Engineer: The target is a TlpA family protein disulfide reductase from Acidobacteriota: MRTLSSISTKALVITGLFVSIFSSAHGQAPAAKAGSDAGQTRAVVTKIDEKALVDLLKPKGKPLLINFWATWCGPCREEFPDLVKIDREYKGKIDFITITLDFEEELTTGVPKFLAEMKAEMPTYLLITPDESQAISLIAKDWKGGLPFTILFDQTGGIAYSHQGVVKLETMKTALNKLIPAQETK

The starting design is a 68-residue minibinder: DEESGEYENKGFEELAEIMRERYEELKRRGEDSEEGSLKMLQEIGRRYDFTVAQMRELRAILEEMMAQ

Co-folded model of the target and the binder:
């Protein structure tokens, strides 16, 4: 009775994660540096309302990159690895957050599962509002709520870039680099 | 007089029809729990482009179907 059938629930999918960690233990110091299982990932997934959303839309001294997505959004899932690359490359140079428009039930299930699969480290928030059209208008007046949506604020709160749809990695880097003076290496 | 509403309605009705058919398949297999039905809806979302508003409307219809 220890067959995969009893684990055929979503826990076996999570076993894929566990196997991944298991493989890492063979090639790396197991978890000694990863004792951050306690909530660093969970602390970055926060339920927010419209008031908190308004505060999140304000840069805090650096350019602010925000990606809006959902686990049910196929193109969002396809672009997410590139977002992880951007977060890694621009760490410390920008503030980068994501806001998911998933159903509330996904707050402790699908959203953290996906973020773990992507190895995402940027803060993620789940927006819950009785009026999503109003919240969408607060974010950008030209945005109709299609996902994914990417918006970049300069340090003063001006919109430097926005795009509905998958963002090409090089297009995103070009927009970011305009706000972070490129240093010549020559 | 609501042009964006007109555009949504065209795509929305096709999505709703797809969802209804998938839900009836779940019912035939006895897999129409609240969680199973919501997961089916999310799988439709991963295959078709639509807005957050459309996804919420589809969920409302699905909940109505489950209450029957």
């Amino acid at each position: 009775m220890r067959t995969l059938s009893s684990i055929s629930t979503k826990a076996l999918v999570i076993t894929g994660l566990f196997v991944s960690i298991f493989s890492s233990a063979h090639g790396q110091a197991p978890a000694a540096k990863a004792g951050s299982d306690a909530g660093q990932t969970r602390a970055v997934v926060t339920k927010i309302d419209e008031k908190a959303l308004v505060d999140l839309l304000k840069p805090k001294g650096k350019p602010l990159l925000i990606n809006f997505w959902a686990t049910w959004c196929g193109p969002c899932r396809e672009e997410f690895p590139d977002l992880v690359k951007i977060d890694r490359e621009y760490k410390g140079k920008i503030d980068f957050i994501t806001i998911t428009l998933d159903f509330e039930e996904e707050l402790t299930t699908g959203v953290p599962k996906f973020l773990a699969e992507m190895k995402a480290e940027m803060p993620t928030y789940l927006l819950i509002t009785p009026d999503e059209s109003q919240a969408i208008s607060l974010i950008a007046k030209d945005w109709k709520g299609g996902l994914p949506f990417t918006i970049l604020f300069d340090q003063t709160g001006g919109i430097a870039y926005s795009h509905q749809g998958v963002v090409k990695l090089e297009t995103m880097k070009t927009a970011l680099n305009k706000l972070i003076p490129a240093q010549e290496t020559k | 007089d609501e042009e964006s509403g007109e555009y949504e309605n065209k795509g929305f009705e096709e999505l709703a029809e797809i969802m209804r058919e998938r839900y009836e398949e779940l019912k035939r297999r006895g897999e129409d729990s609240e969680e199973g039905s919501l997961k089916m809806l999310q799988e439709i979302g991963r295959r078709y482009d639509f807005t957050v508003a459309q996804m919420r409307e589809l969920r409302a219809i699905l909940e109505e179907m489950m209450a029957q």

Where does it sit?

Analyst: All structures and outcomes here are computed predictions, not assay results. Binder helices 2 and 3 and their connecting loop cover the target's Trp72, Leu101, Phe103 and Leu147, with Arg77, Glu105, Glu106 and Glu132 adding charge. Residues we mention above 68 are the target's; the rest are the binder's.

Engineer: Leu41, in helix 2, rests against the target's Phe103. Is the Leu41Asp version a better binder than the start?

Analyst: No, it is predicted to be poorer, and no reliable bound arrangement emerges. A carboxylate probably suits that aromatic ring less than leucine does.

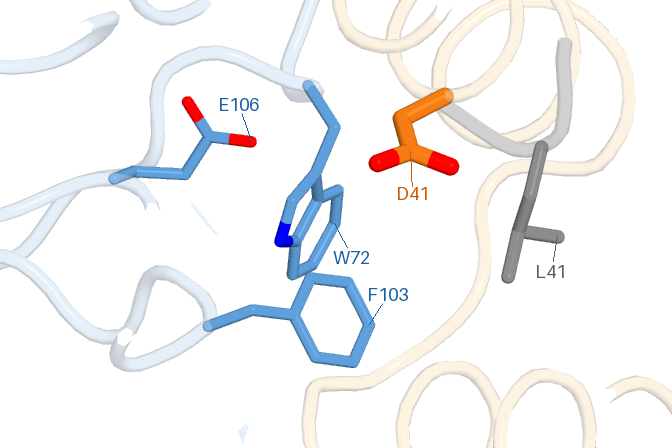
Leu41Asp near target Trp72, Phe103 and Glu106, with the old side chain gray, the new one orange and target residues blue. Throughout, dashed lines are the polar contacts of just the one model drawn; the description keeps to bonds found in a majority of the models.

Engineer: Asp49, in the connecting loop, grazes the target's Pro75. Does Asp49Val enhance binding?

Analyst: Yes, modelled binding improves, making this the current lead. The binder shifts, Val49 settles against Trp72, and Phe50 gains a backbone hydrogen bond with Leu147. A nonpolar side chain may let the loop seat closer.

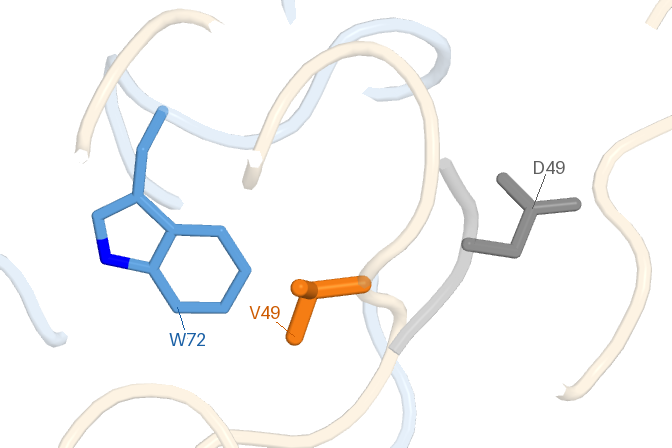
Asp49Val beside target Trp72, with the old binder laid onto the new pose.

Engineer: Next door, Phe50 makes that backbone bond. Does Phe50Thr retain, exceed or fall short of the current lead's binding?

Analyst: It exceeds it in the prediction and is carried forward. The pose moves again, and Thr50 keeps the bond while adding contact with Pro75. The smaller residue plausibly fits better.

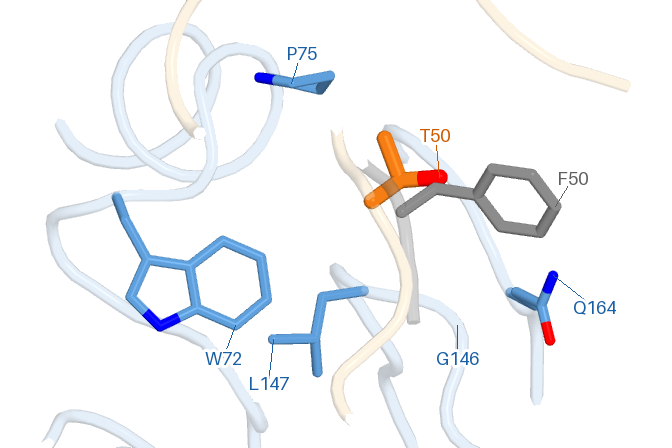
Phe50Thr with target Trp72, Pro75 and Leu147.

Engineer: Glu2, near the N-terminus, only brushes the target's Gln164. Would you keep Glu2Tyr or drop it?

Analyst: Either way; computed binding doesn't shift, so Glu2 stays. Tyrosine makes the same marginal contact, suggesting a peripheral position.

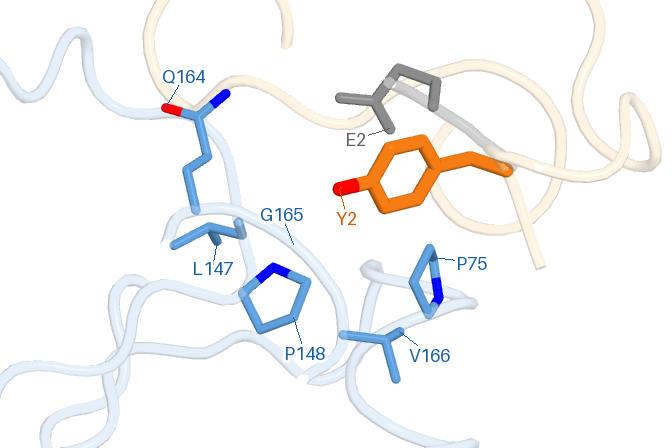
Glu2Tyr near target Pro75 and Gln164, with the old binder laid onto the new pose.

Engineer: Met55, in helix 3, lies against the target's Trp72 and Phe103. Is Met55His worth it?

Analyst: Probably not; binding is predicted to fall. Histidine touches both rings, but the binder shifts and Leu41 leaves Phe103. A rigid, polar ring may fill this space less well than flexible methionine.

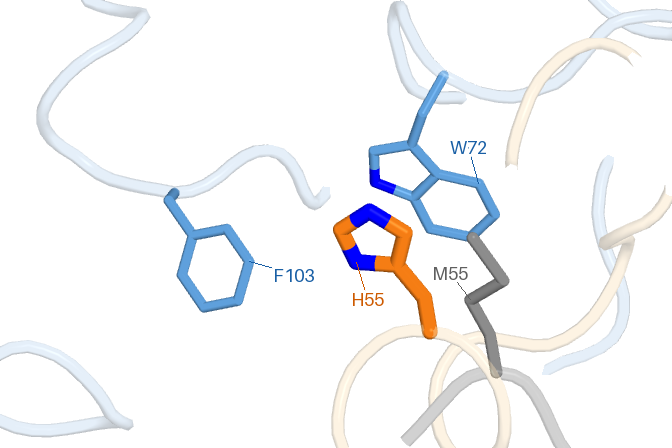
Met55His with target Trp72 and Phe103.

Engineer: Gln42, in helix 2, hydrogen-bonds to the target's Thr71, and both it and Val49 touch Trp72. Is Gln42Glu with Val49Pro better than the current lead?

Analyst: No, it is predicted to be far poorer. Glu42 still touches Trp72 but sits near acidic Asp102 and Glu106. Pro49 has no lasting contact, and Thr50 loses Pro75 and Leu147. Charge repulsion, a distorted loop or both could be responsible.

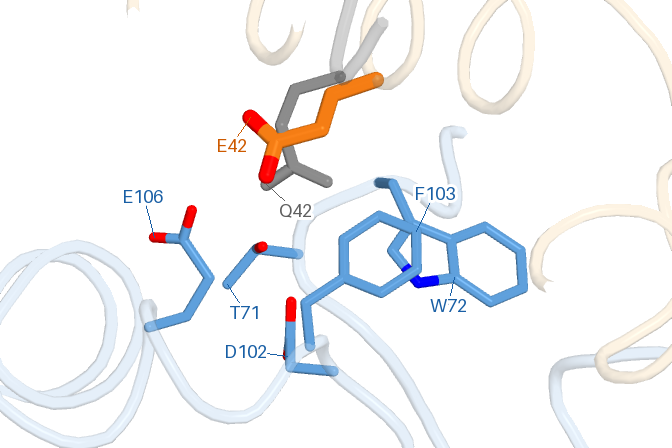
Gln42Glu among target Thr71, Trp72, Asp102 and Glu106.

Engineer: Among the binder's loop residues, Glu8 has no stable contact, and Thr51 skims Trp72, Gly145 and Gly146. Does Glu8Tyr with Thr51Asn enhance binding?

Analyst: Yes, binding is expected to improve, and both join the current lead. Tyr8 meets Pro75, Asn51 hydrogen-bonds to the Lys144 backbone, and Leu38 gains contact with Phe103. This variant cannot separate the two substitutions' contributions.

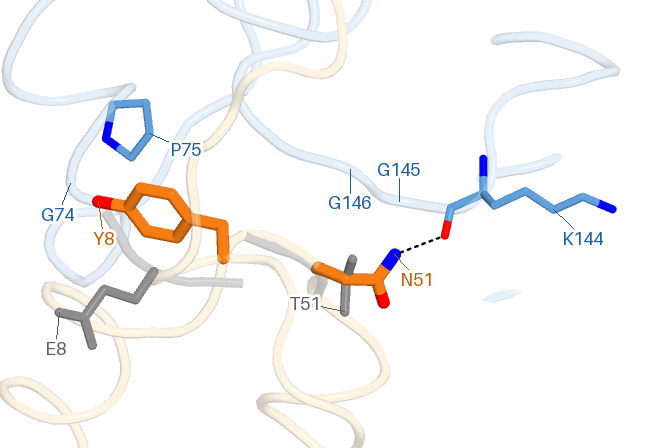
Thr51Asn and Glu8Tyr with target Pro75, Lys144 and Gly145.

Engineer: Arg46, in helix 2, shares a backbone hydrogen bond with Trp72 and leans on both it and the similarly charged Arg77. Asn51 holds Lys144. Does Arg46Ser with Asn51Met match, exceed or fall short of the current lead?

Analyst: It falls far short in predicted binding, with no dependable pose. Serine may give up packing, and methionine cannot replace asparagine's hydrogen bond, but neither can be singled out.

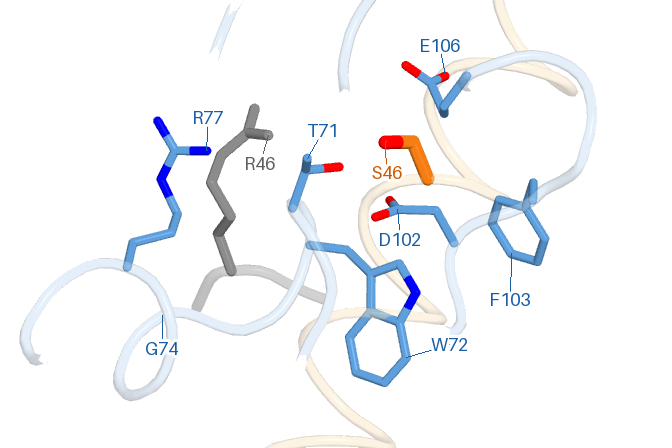
Arg46Ser near target Trp72 and Arg77, with the variant laid onto the earlier pose.

Engineer: Tyr8 touches Pro75. Val52, in helix 3, nestles among Trp72, Leu101 and Leu147, bonding backbone to backbone with Gly145. Keep or drop Tyr8Phe with Val52Ile?

Analyst: Either way; modelled binding holds, and the current lead stays. Phe8 loses Pro75. Ile52 keeps the backbone bond, Leu101 and Leu147, while trading Trp72 for packing against Trp143 and Gly145. That patch seems to accept a slightly larger branched residue.

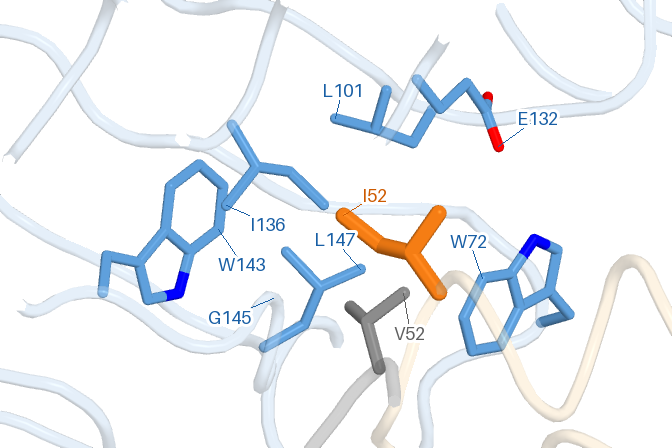
Val52Ile among target Trp72, Leu101, Trp143 and Leu147.

Engineer: I'm thinking about Arg46Gln, replacing the arginine against Trp72 and Arg77. Worth it?

Analyst: Not for binding; no change is expected. Gln46 keeps those contacts, sheds the charge and hydrogen-bonds to the Thr71 backbone. Leu38 loses Phe103, perhaps offsetting any benefit.

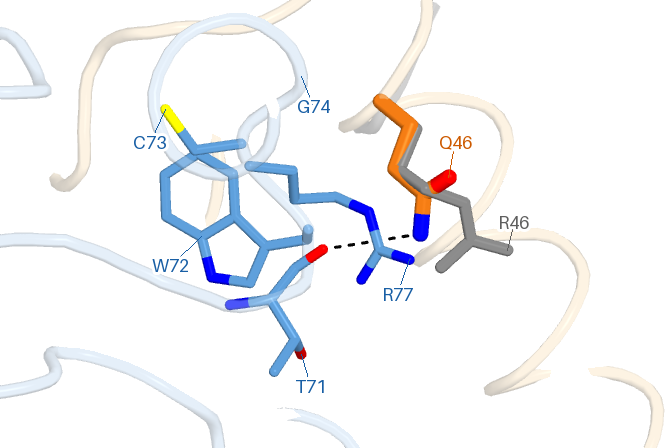
Arg46Gln with target Thr71, Trp72 and Arg77.

Engineer: Then Arg46 stays on Trp72 and Arg77. Is the Arg46Lys version a better binder?

Analyst: No, they're predicted to be on par. Lysine reproduces the backbone bond, the packing and the charge beside Arg77, as befits another long, basic side chain.

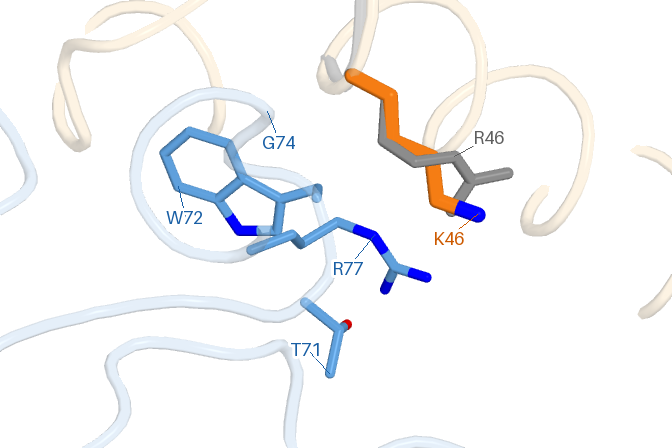
Arg46Lys beside target Trp72 and Arg77.

Engineer: Does Arg46Leu, at that same Trp72 and Arg77 contact, enhance binding?

Analyst: No, computed binding is unaltered. Leucine keeps the bond and packing with Trp72 but leaves Arg77, and Leu38 loses Phe103. The hold on Trp72 apparently matters more here than charge.

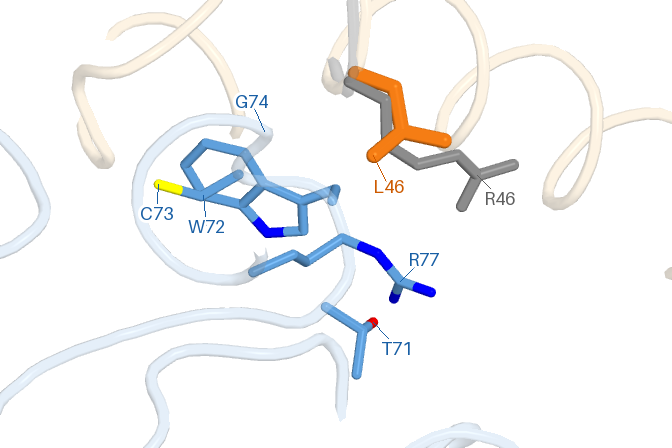
Arg46Leu near target Trp72, Cys73 and Arg77.

Engineer: In the current lead, Val49 only grazes Trp72 and Cys73, while Thr50 touches Pro75 and bonds to Leu147. Does Val49Ile with Thr50Lys retain its binding, exceed it or fall short?

Analyst: It is predicted to fall short. Ile49 rests on Trp72 and Lys50 keeps threonine's contacts. Leu38 loses Phe103, but that also happens in neutral variants, so the contacts don't explain the decline.

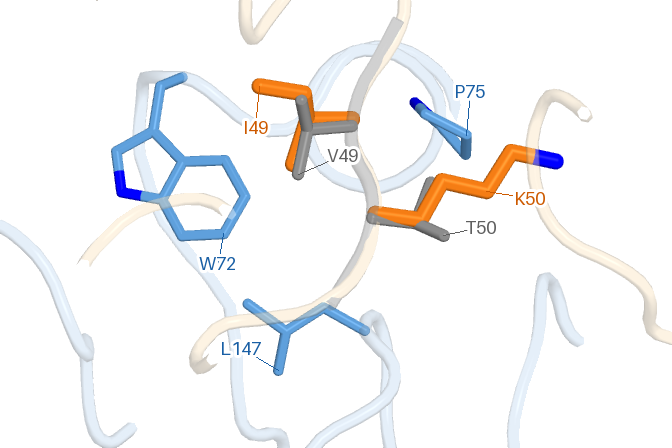
Thr50Lys and Val49Ile with target Trp72, Pro75 and Leu147.

Engineer: Asn51 bonds to the target's Lys144 backbone. Would you keep Asn51Tyr or drop it?

Analyst: Either way; predicted binding doesn't move, so asparagine stays. Tyrosine lies along Lys144, Gly145 and Gly146 and hydrogen-bonds to Gln164, which may compensate for the lost bond. Leu38 again leaves Phe103.

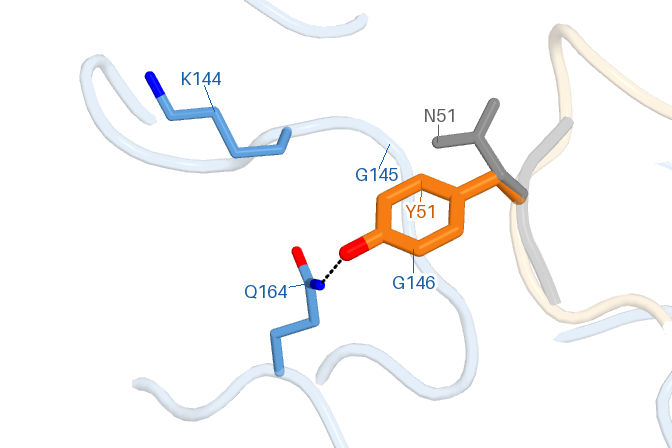
Asn51Tyr with target Lys144, Gly145 and Gln164, with the old binder laid onto the new pose.

Engineer: Gln42 engages Thr71 and Trp72, and Arg46 engages Trp72 and Arg77. Is Gln42Asp with Arg46Lys worth it?

Analyst: Not for binding; no change is expected. Lys46 keeps arginine's contacts, but Asp42 hardly reaches its neighbours, Leu38 and Leu41 lose Phe103, and Leu38 also loses Glu105. Why these losses cost so little is unclear.

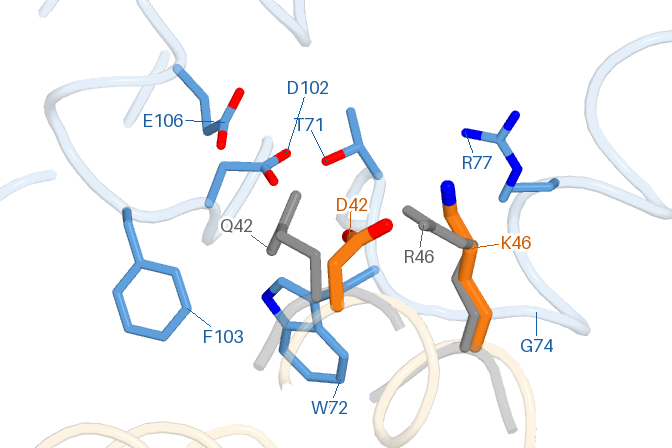
Arg46Lys and Gln42Asp among target Thr71, Trp72, Arg77 and Asp102.

Engineer: Tyr8 rests on the target's Pro75. Is Tyr8Lys better than the current lead?

Analyst: No, they're modelled as on par, although Lys8 makes no persistent contact. The ring looks dispensable, which hints that Thr51Asn contributes more to the earlier paired gain.

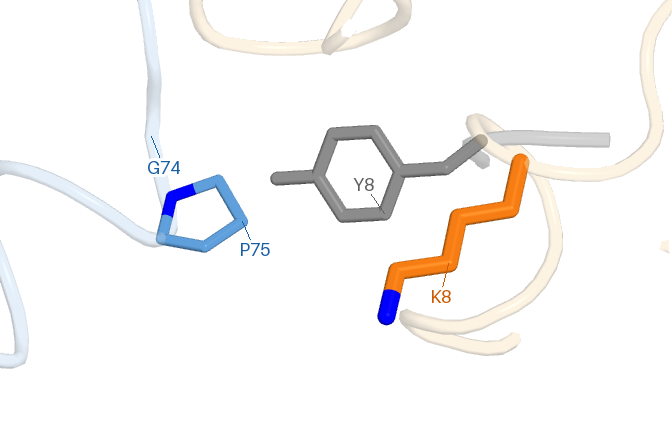
Tyr8Lys near target Gly74 and Pro75.

Engineer: Back to Asn51 and its bond to Lys144. Does Asn51Leu enhance binding?

Analyst: No, predicted binding drops sharply, and the binder has no convincing placement. Leucine is close to asparagine in size, but unlike threonine, asparagine and tyrosine, its side chain cannot hydrogen-bond. This stretch of target backbone probably needs a polar partner.

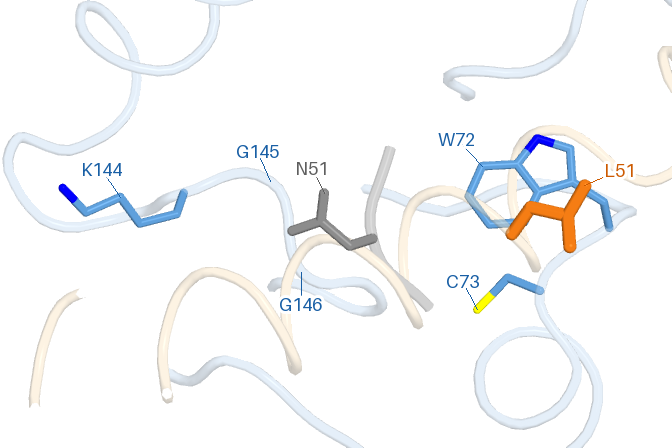
Asn51Leu near target Lys144, Gly145 and Gly146, with the variant laid onto the earlier pose.

Engineer: Met55 still lies against Trp72 and Phe103. Does Met55Arg retain, exceed or fall short of the current lead's binding?

Analyst: It falls far short in the prediction. Arginine reaches both rings, but Leu38 loses Phe103 and Glu105. Burying a charge in this nonpolar spot is the likely cost.

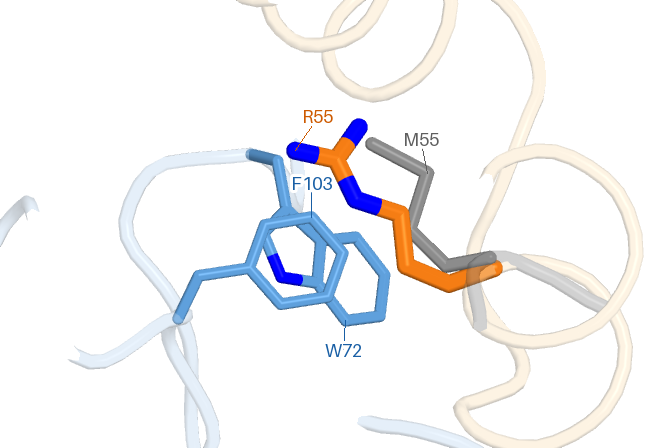
Met55Arg beside target Trp72 and Phe103.

Engineer: Which design comes out best overall?

Analyst: The one carrying Glu8Tyr, Asp49Val, Phe50Thr and Thr51Asn. It is predicted to bind far better than the start, with a confidently modelled interface: DEESGEYYNKGFEELAEIMRERYEELKRRGEDSEEGSLKMLQEIGRRYVTNVAQMRELRAILEEMMAQ

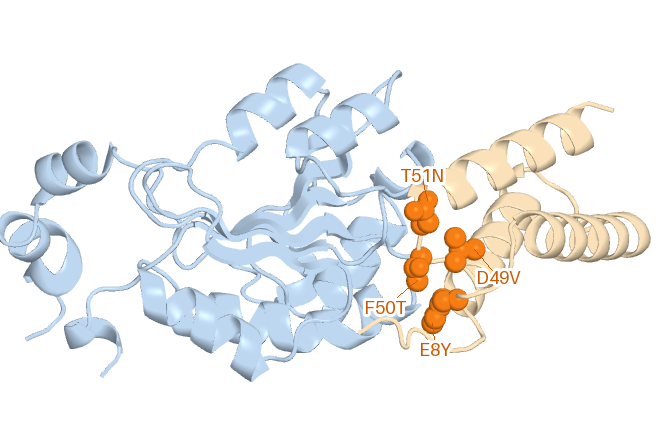
The final complex, with the target pale blue, the binder pale orange and side chains that differ from the start as orange spheres.

Engineer: What does this target want from a binder?

Analyst: The predictions favor nonpolar cover for the target's Trp72 and Phe103, supplied by binder Leu41, Val52 and Met55. Binder Arg56 and Arg59 add salt bridges to Glu132 and Glu105, though no variant tests them.

Backbone hydrogen bonds tie binder positions 46, 50 and 52 to Trp72, Leu147 and Gly145. Around them, the predictions favor valine at 49, threonine at 50 and a hydrogen-bonding side chain at 51, either asparagine or tyrosine. Position 46 accepts arginine, lysine, glutamine or leucine, and positions 2 and 8 appear permissive.

They disfavor aspartate at 41, histidine or arginine at 55, and leucine at 51. Gln42Glu with Val49Pro, Arg46Ser with Asn51Met, and Val49Ile with Thr50Lys are also best avoided, though that evidence applies only to the pairs.